# A nanobody against biotin carboxyl carrier protein

The binder covers a patch of strands and loops on a bacterial acetyl-CoA carboxylase biotin carboxyl carrier protein, where hydrophobic side chains lie beside acidic ones. All structures here are computed, and each substitution's effect is inferred from a model's assessment of the interface, without measurement.

Target: GHTVKSPMVGTFYRASNPGAKPFVEIGDTIKEGETICIVEAMKILNEIEADKSGTVTKILVDNGQAVEYGQPLYVIE

Starting nanobody: QVQLQESGGGLVQAGGSLRLSCAASGSLSRFPLVGWYRQAPGKQREFVAISNEEEAEYAGSVKGRFTISRDNAKNTVYLQMNSLEPEDTAVYYCNVDSRRSFYWGQGTQVTVSA

Here is the predicted structure of the unmutated complex.
Amino acid sequence: GHTVKSPMVGTFYRASNPGAKPFVEIGDTIKEGETICIVEAMKILNEIEADKSGTVTKILVDNGQAVEYGQPLYVIE
Amino acid sequence: QVQLQESGGGLVQAGGSLRLSCAASGSLSRFPLVGWYRQAPGKQREFVAISNEEEAEYAGSVKGRFTISRDNAKNTVYLQMNSLEPEDTAVYYCNVDSRRSFYWGQGTQVTVSA
Repeated sequence: GHTVKSPMVGTFYRASNPGAKPFVEIGDTIKEGETICIVEAMKILNEIEADKSGTVTKILVDNGQAVEYGQPLYVIE
Repeated sequence: QVQLQESGGGLVQAGGSLRLSCAASGSLSRFPLVGWYRQAPGKQREFVAISNEEEAEYAGSVKGRFTISRDNAKNTVYLQMNSLEPEDTAVYYCNVDSRRSFYWGQGTQVTVSA
């Protein structure tokens, strides 16, 4: 399957704020351009968009986990 | 859309300094984050420095030696690199981020000889 990778260093969040519904769950069908997570850096909340359409089959990072450039975040098929 | 062009790379002896510049084709004030990444031969591109308008963060390997800055009047991002080591040899890429869009330069080669 296709991996969606982080375009930047930061902290991975599944939702727009604490307590909010995650942007995506395993089993969701998503479209290219759809916001699927946040990577926060320097207090700027960066909306990460899916780079392909598909169904989310894996979430590879935990909420609040530090991520690096190029780190896989999701698998979609 | 914005285009980024890095310059200032080259060959320098260990212990030396270089200042990289990254010229943006549009207003830098639109980009809350600016950054520098680098890619050594055979390695994945890695984080070097990022900055918002108030603070900067650095990779541990460059902290204390490198300084990121920006000049919005000149639409330019800088990386001052001091006390260079052979391990700093890489292609250096600047980056700007508008929250939903990420723009990269073409890179500039830095080579640090022993």

Numbering runs sequentially along each chain, without an antibody numbering scheme. The binder's CDR1 and CDR2 loops face target Met42 and Ile44. Its CDR3 runs along target Asn46 and Glu47 and reaches Pro7 and Met8, while its framework meets target Val9 and Tyr69.

Every substitution is in the binder. Each round modifies the reference, the best design so far, and is compared with it.

## The CDR loops along the target's strands

Q: Good or bad for predicted binding: Leu33 to Ala, Asp97 to Gly and Arg99 to Tyr?

A: Very bad, and the model cannot place the binder reliably. In the reference, Leu33 of CDR1 rests on target Met42. In CDR3, Asp97 grazes target Met8 and Asn46, and Arg99 holds target Glu47 by a backbone hydrogen bond and a salt bridge. Less hydrophobic bulk, a looser loop or the lost charge could each contribute.

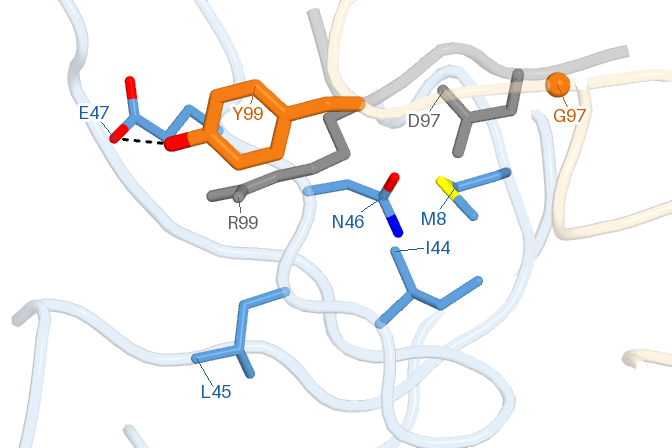
Arg99 to Tyr and Asp97 to Gly near target Met8, Asn46 and Glu47, with old side chains gray, new ones orange and target residues blue. Here and below, any dashes link polar atoms that lie close in one sampled model; only those that persist from model to model count as bonds in the text.

Q: How does the Asn52 to Thr variant compare with the reference in predicted affinity?

A: It matches the reference closely. In CDR2, Asn52 lies against target Met42 and hydrogen bonds to its backbone. Thr keeps only the packing, which suggests that the bond is dispensable.

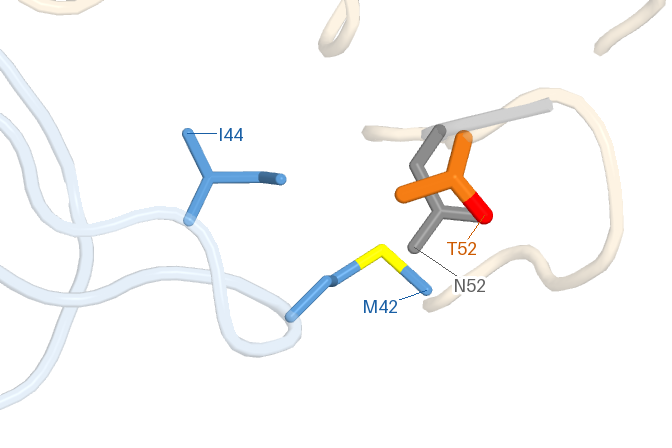
Asn52 to Thr beside target Met42 and Ile44.

Q: Does Phe102 to Ile hurt predicted binding?

A: No, it helps. Phe102 in CDR3 spreads over target Pro7, Met8, Asn46 and Ile48. Ile keeps Pro7 and Met8, and binder Arg99 now reaches target Ile44. A smaller aliphatic side chain may let the loop settle more comfortably. Ile102 is carried forward.

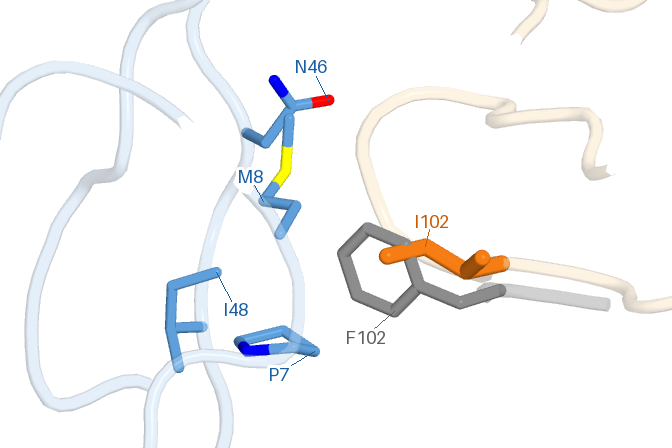
Phe102 to Ile among target Pro7, Met8, Asn46 and Ile48.

Q: If you tried Asn52 to Ser, Glu55 to Asp and Arg99 to Ser, what would you anticipate?

A: A decline in predicted binding. Ser52 loses the hydrogen bond and only brushes target Met42, while position 55 in CDR2 stays marginal there. Ser99 keeps the backbone bond to target Glu47 but leaves Ile44, and binder Ile50 slips off target Val9. The shorter side chains may leave the interface too loosely filled.

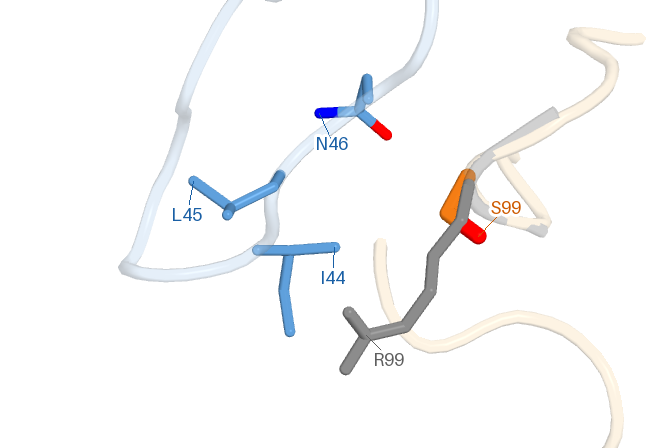
Arg99 to Ser near target Ile44, Leu45 and Asn46.

Q: What's the verdict on Asp97 to Ile with Ile102 to Val?

A: Unfavourable, with weaker predicted binding. Ile97 now leans on target Met8, but Val102 gives up Met8 and retains only Pro7. Binder Arg100 gains packing on target Glu47 and Glu49, while Arg99 leaves target Ile44. Val may be too short, though neither substitution is tested alone.

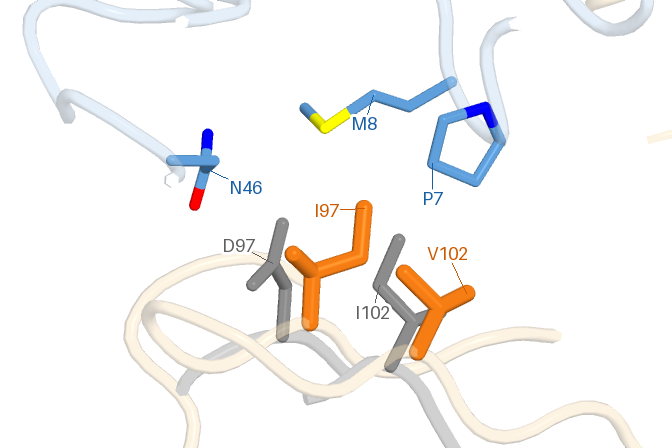
Ile102 to Val and Asp97 to Ile by target Pro7, Met8 and Asn46.

Q: Good or bad for predicted binding: Glu57 to Asp and Ile102 to Asn?

A: Bad. In CDR2, Asp57 scarcely reaches target Met42, where Glu lay. Asn102 loses target Met8 and only skims Pro7, and a polar amide probably suits that hydrophobic spot poorly. New contacts elsewhere, including a salt bridge from binder Arg99 to target Glu47, come with lost packing on target Val9 and Ile44.

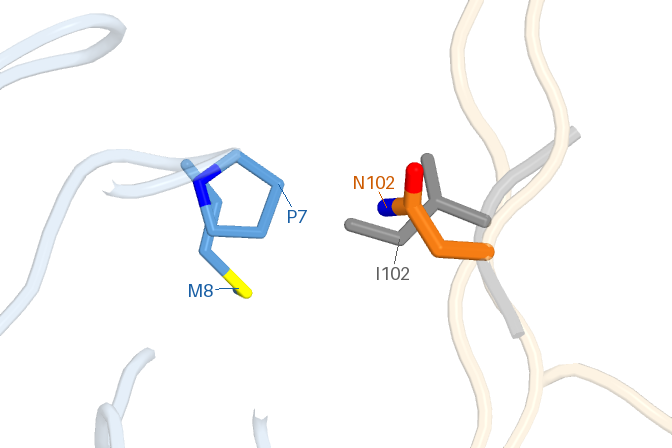
Ile102 to Asn beside target Pro7 and Met8.

## Around target Met42, Ile44 and Glu47

Q: How does a variant with Pro32 to Asp and Glu57 to Tyr compare in predicted affinity?

A: It falls far short of the reference, with no dependable pose. Pro32 in CDR1 had covered target Ile44, and Glu57 had touched target Met42. Replacing a rigid, nonpolar ring with a charge could be costly, as could fitting in the bulky Tyr.

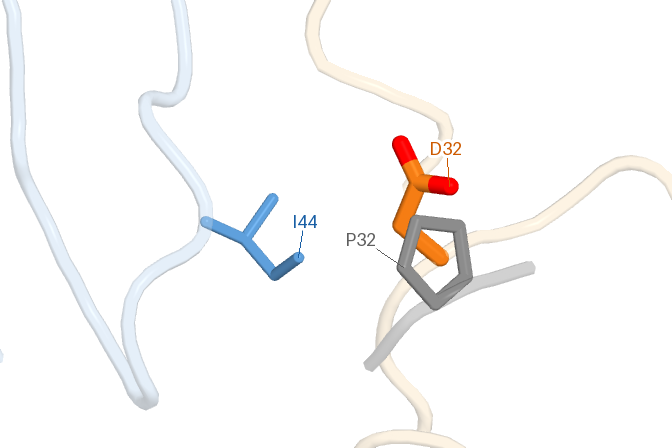
Pro32 to Asp next to target Ile44.

Q: Do Ile50 to Glu, Glu57 to Lys and Asp97 to Ile hurt predicted binding?

A: No, they help. In CDR2, Glu50 lets go of target Val9, but both it and Lys57 keep contact with target Met42, presumably through their carbon stems. Ile97 settles on target Met8 as binder Ile102 leaves it. Binder Arg99 trades target Ile44 for a salt bridge with Glu47, which Arg100 also lies against. The credit cannot be divided, and all three are carried forward.

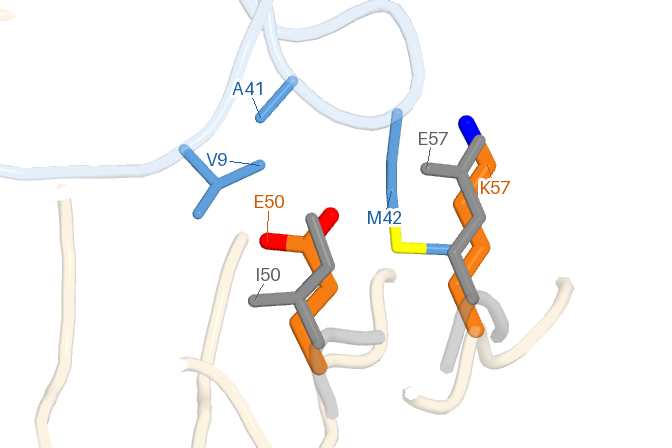
Ile50 to Glu and Glu57 to Lys near target Val9, Ala41 and Met42.

Q: If you tried Asn52 to Thr with Arg99 to Glu, what would you anticipate?

A: An improvement in predicted binding. Thr52 again keeps the packing on target Met42 without the hydrogen bond. Glu99 loses the salt bridge and packing with target Glu47 but preserves their backbone bond, and binder Ile102 gains contact with target Asn46. The contacts do not explain why an acid fares well beside another acid. Both substitutions join the reference.

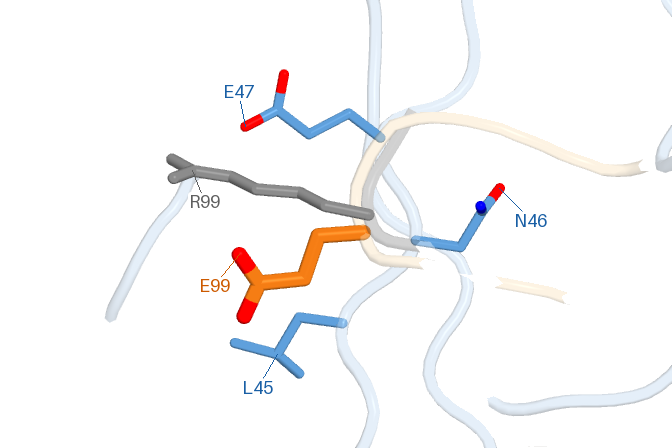
Arg99 to Glu along target Leu45, Asn46 and Glu47.

## CDR3 over target Met8 and Asn46, and the loops at Met42

Q: What's the verdict on Ile97 to Arg, Glu99 to Ser and Ile102 to Phe?

A: Strongly unfavourable for predicted binding, leaving the pose uncertain. Ile97 and Ile102 had shared target Met8 and Asn46, and Glu99 had bonded to the backbone of target Glu47. Arg and Phe together may crowd that shared space, though Ser could also contribute.

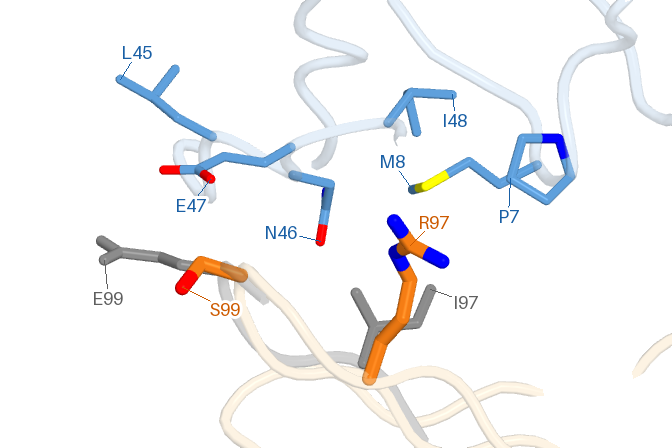
Ile97 to Arg and Glu99 to Ser near target Met8, Asn46 and Glu47.

Q: Good or bad for predicted binding: Thr52 to Pro, Ile97 to Tyr and Ser98 to Trp?

A: Very bad, and no convincing complex emerges. In the reference, Thr52 touches target Met42, Ile97 covers target Met8 and Asn46, and the backbone of Ser98 in CDR3 hydrogen bonds to Asn46. Adjacent large rings may not fit there, and Pro may distort CDR2.

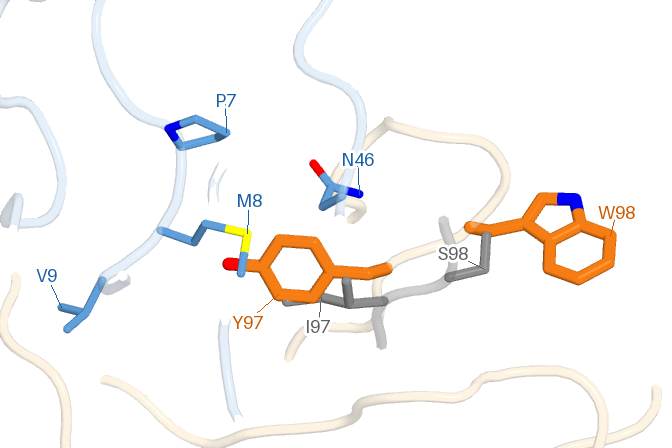
Ile97 to Tyr and Ser98 to Trp, laid onto the earlier design's pose, by target Pro7, Met8, Val9 and Asn46.

Q: How does the Thr52 to Val variant compare in predicted affinity?

A: It falls far below the reference, and its placement is unreliable. Val has nearly the shape of Thr, with a methyl replacing the hydroxyl. Thr52 only packs against target Met42, so the contacts do not explain this. Polarity here may support CDR2's own shape, which would also fit Asn being tolerated.

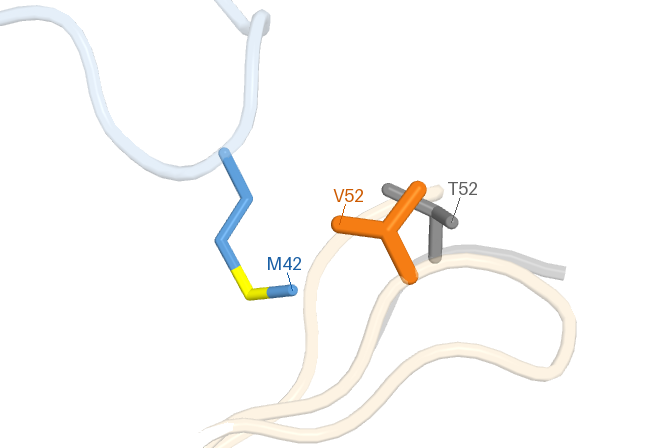
Thr52 to Val beside target Met42.

Q: Do Leu33 to Ile and Ser98 to Asn hurt predicted binding?

A: Yes, severely, and the model finds no trustworthy pose. Leu33 had nestled against target Ala41 and Met42, and Ser98 had made its backbone bond to target Asn46. Ile branches closer to the backbone than Leu, and Asn is larger than Ser, so either might disturb a snug fit.

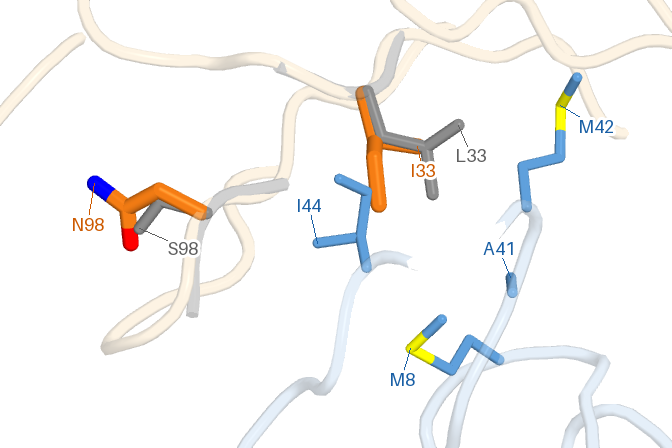
Leu33 to Ile and Ser98 to Asn, laid onto the earlier design's pose, near target Met8, Ala41, Met42 and Ile44.

Q: If you tried Ile97 to Ala with Ile102 to Leu, what would you anticipate?

A: An improvement in predicted binding. Both old side chains touched target Met8 and Asn46. Ala97 now only grazes Asn46, and Leu102 keeps just target Pro7. The lost packing offers no explanation for the gain, though CDR3 may be less crowded. Both substitutions are carried forward.

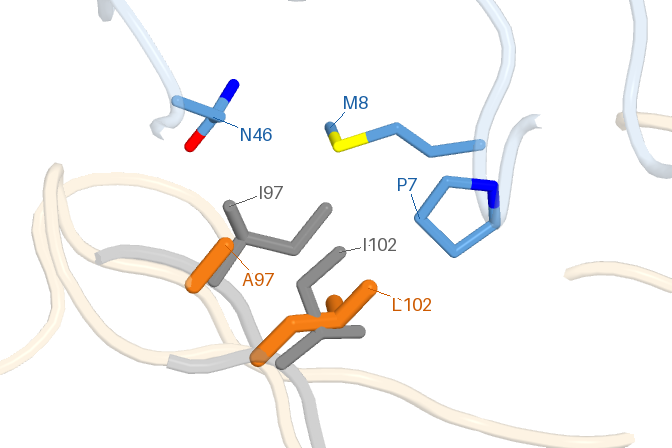
Ile102 to Leu and Ile97 to Ala by target Pro7, Met8 and Asn46.

## The strand at target Glu47

Q: What's the verdict on Arg30 to Ser with Glu99 to Arg?

A: Neutral, with predicted binding essentially unchanged. Position 30 in CDR1 has no lasting target contact either way. Arg99 keeps the backbone bond and restores the packing and salt bridge with target Glu47, so that charge pair seems to add little.

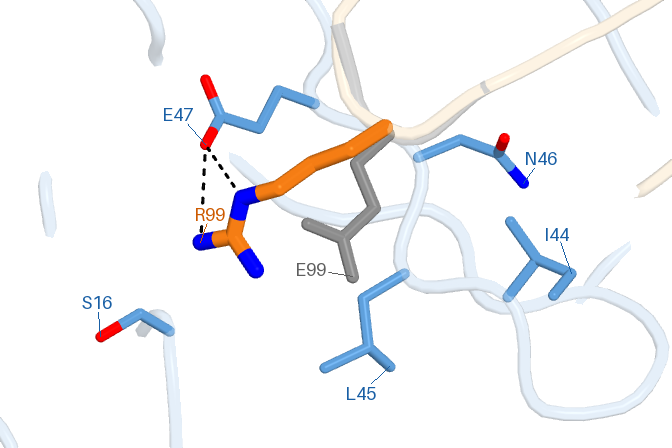
Glu99 to Arg along target Ile44, Leu45, Asn46 and Glu47.

Q: Good or bad for predicted binding: Lys57 to Phe and Glu99 to His?

A: Bad. Phe57 lies on target Met42, as Lys did. His99 keeps the backbone bond to target Glu47, packs against it, and adds hydrogen bonds to it and to the backbone of target Leu45. These richer contacts leave the decline unexplained, and either substitution could be responsible.

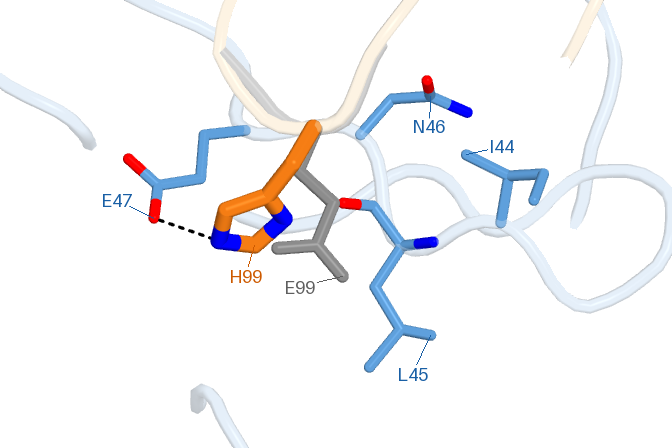
Glu99 to His along target Ile44, Leu45, Asn46 and Glu47.

## What this target wants from a binder

The best design overall carries Glu50, Thr52, Lys57, Ala97, Glu99 and Leu102. It is predicted to bind far better than the starting nanobody, with a confidently modelled interface.

Final nanobody: QVQLQESGGGLVQAGGSLRLSCAASGSLSRFPLVGWYRQAPGKQREFVAESTEEEAKYAGSVKGRFTISRDNAKNTVYLQMNSLEPEDTAVYYCNVASERSLYWGQGTQVTVSA

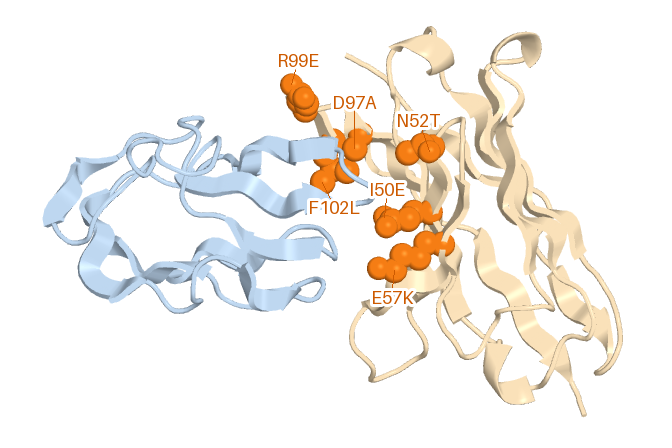
The whole final complex, with the target pale blue, the binder pale orange and side chains that differ from the start as orange spheres.

The predictions favor surrounding target Met42 with binder Leu33, Glu50, Thr52, Glu55 and Lys57, and keeping Pro32 on target Ile44. Position 52 appears to need a modest polar side chain such as Thr or Asn.

In CDR3, they favor aliphatic Leu or Ile at 102 against target Pro7, with Leu paired with a small Ala97. Position 99 bonds to target Glu47 through its backbone and accepts Glu or Arg, while Arg100 supplies a salt bridge. In the framework, which no round alters, Tyr37 and Phe47 hold target Val9, and Tyr37, Arg45 and Trp104 cover target Tyr69.

The clearest thing to avoid is Val at 52. On weaker evidence from combined substitutions, the predictions also disfavor replacing Pro32, Leu33 or Ser98, placing Arg or Tyr at 97, aromatic rings at 57, and Val or Asn at 102. Extra contacts alone do not assure better predicted binding.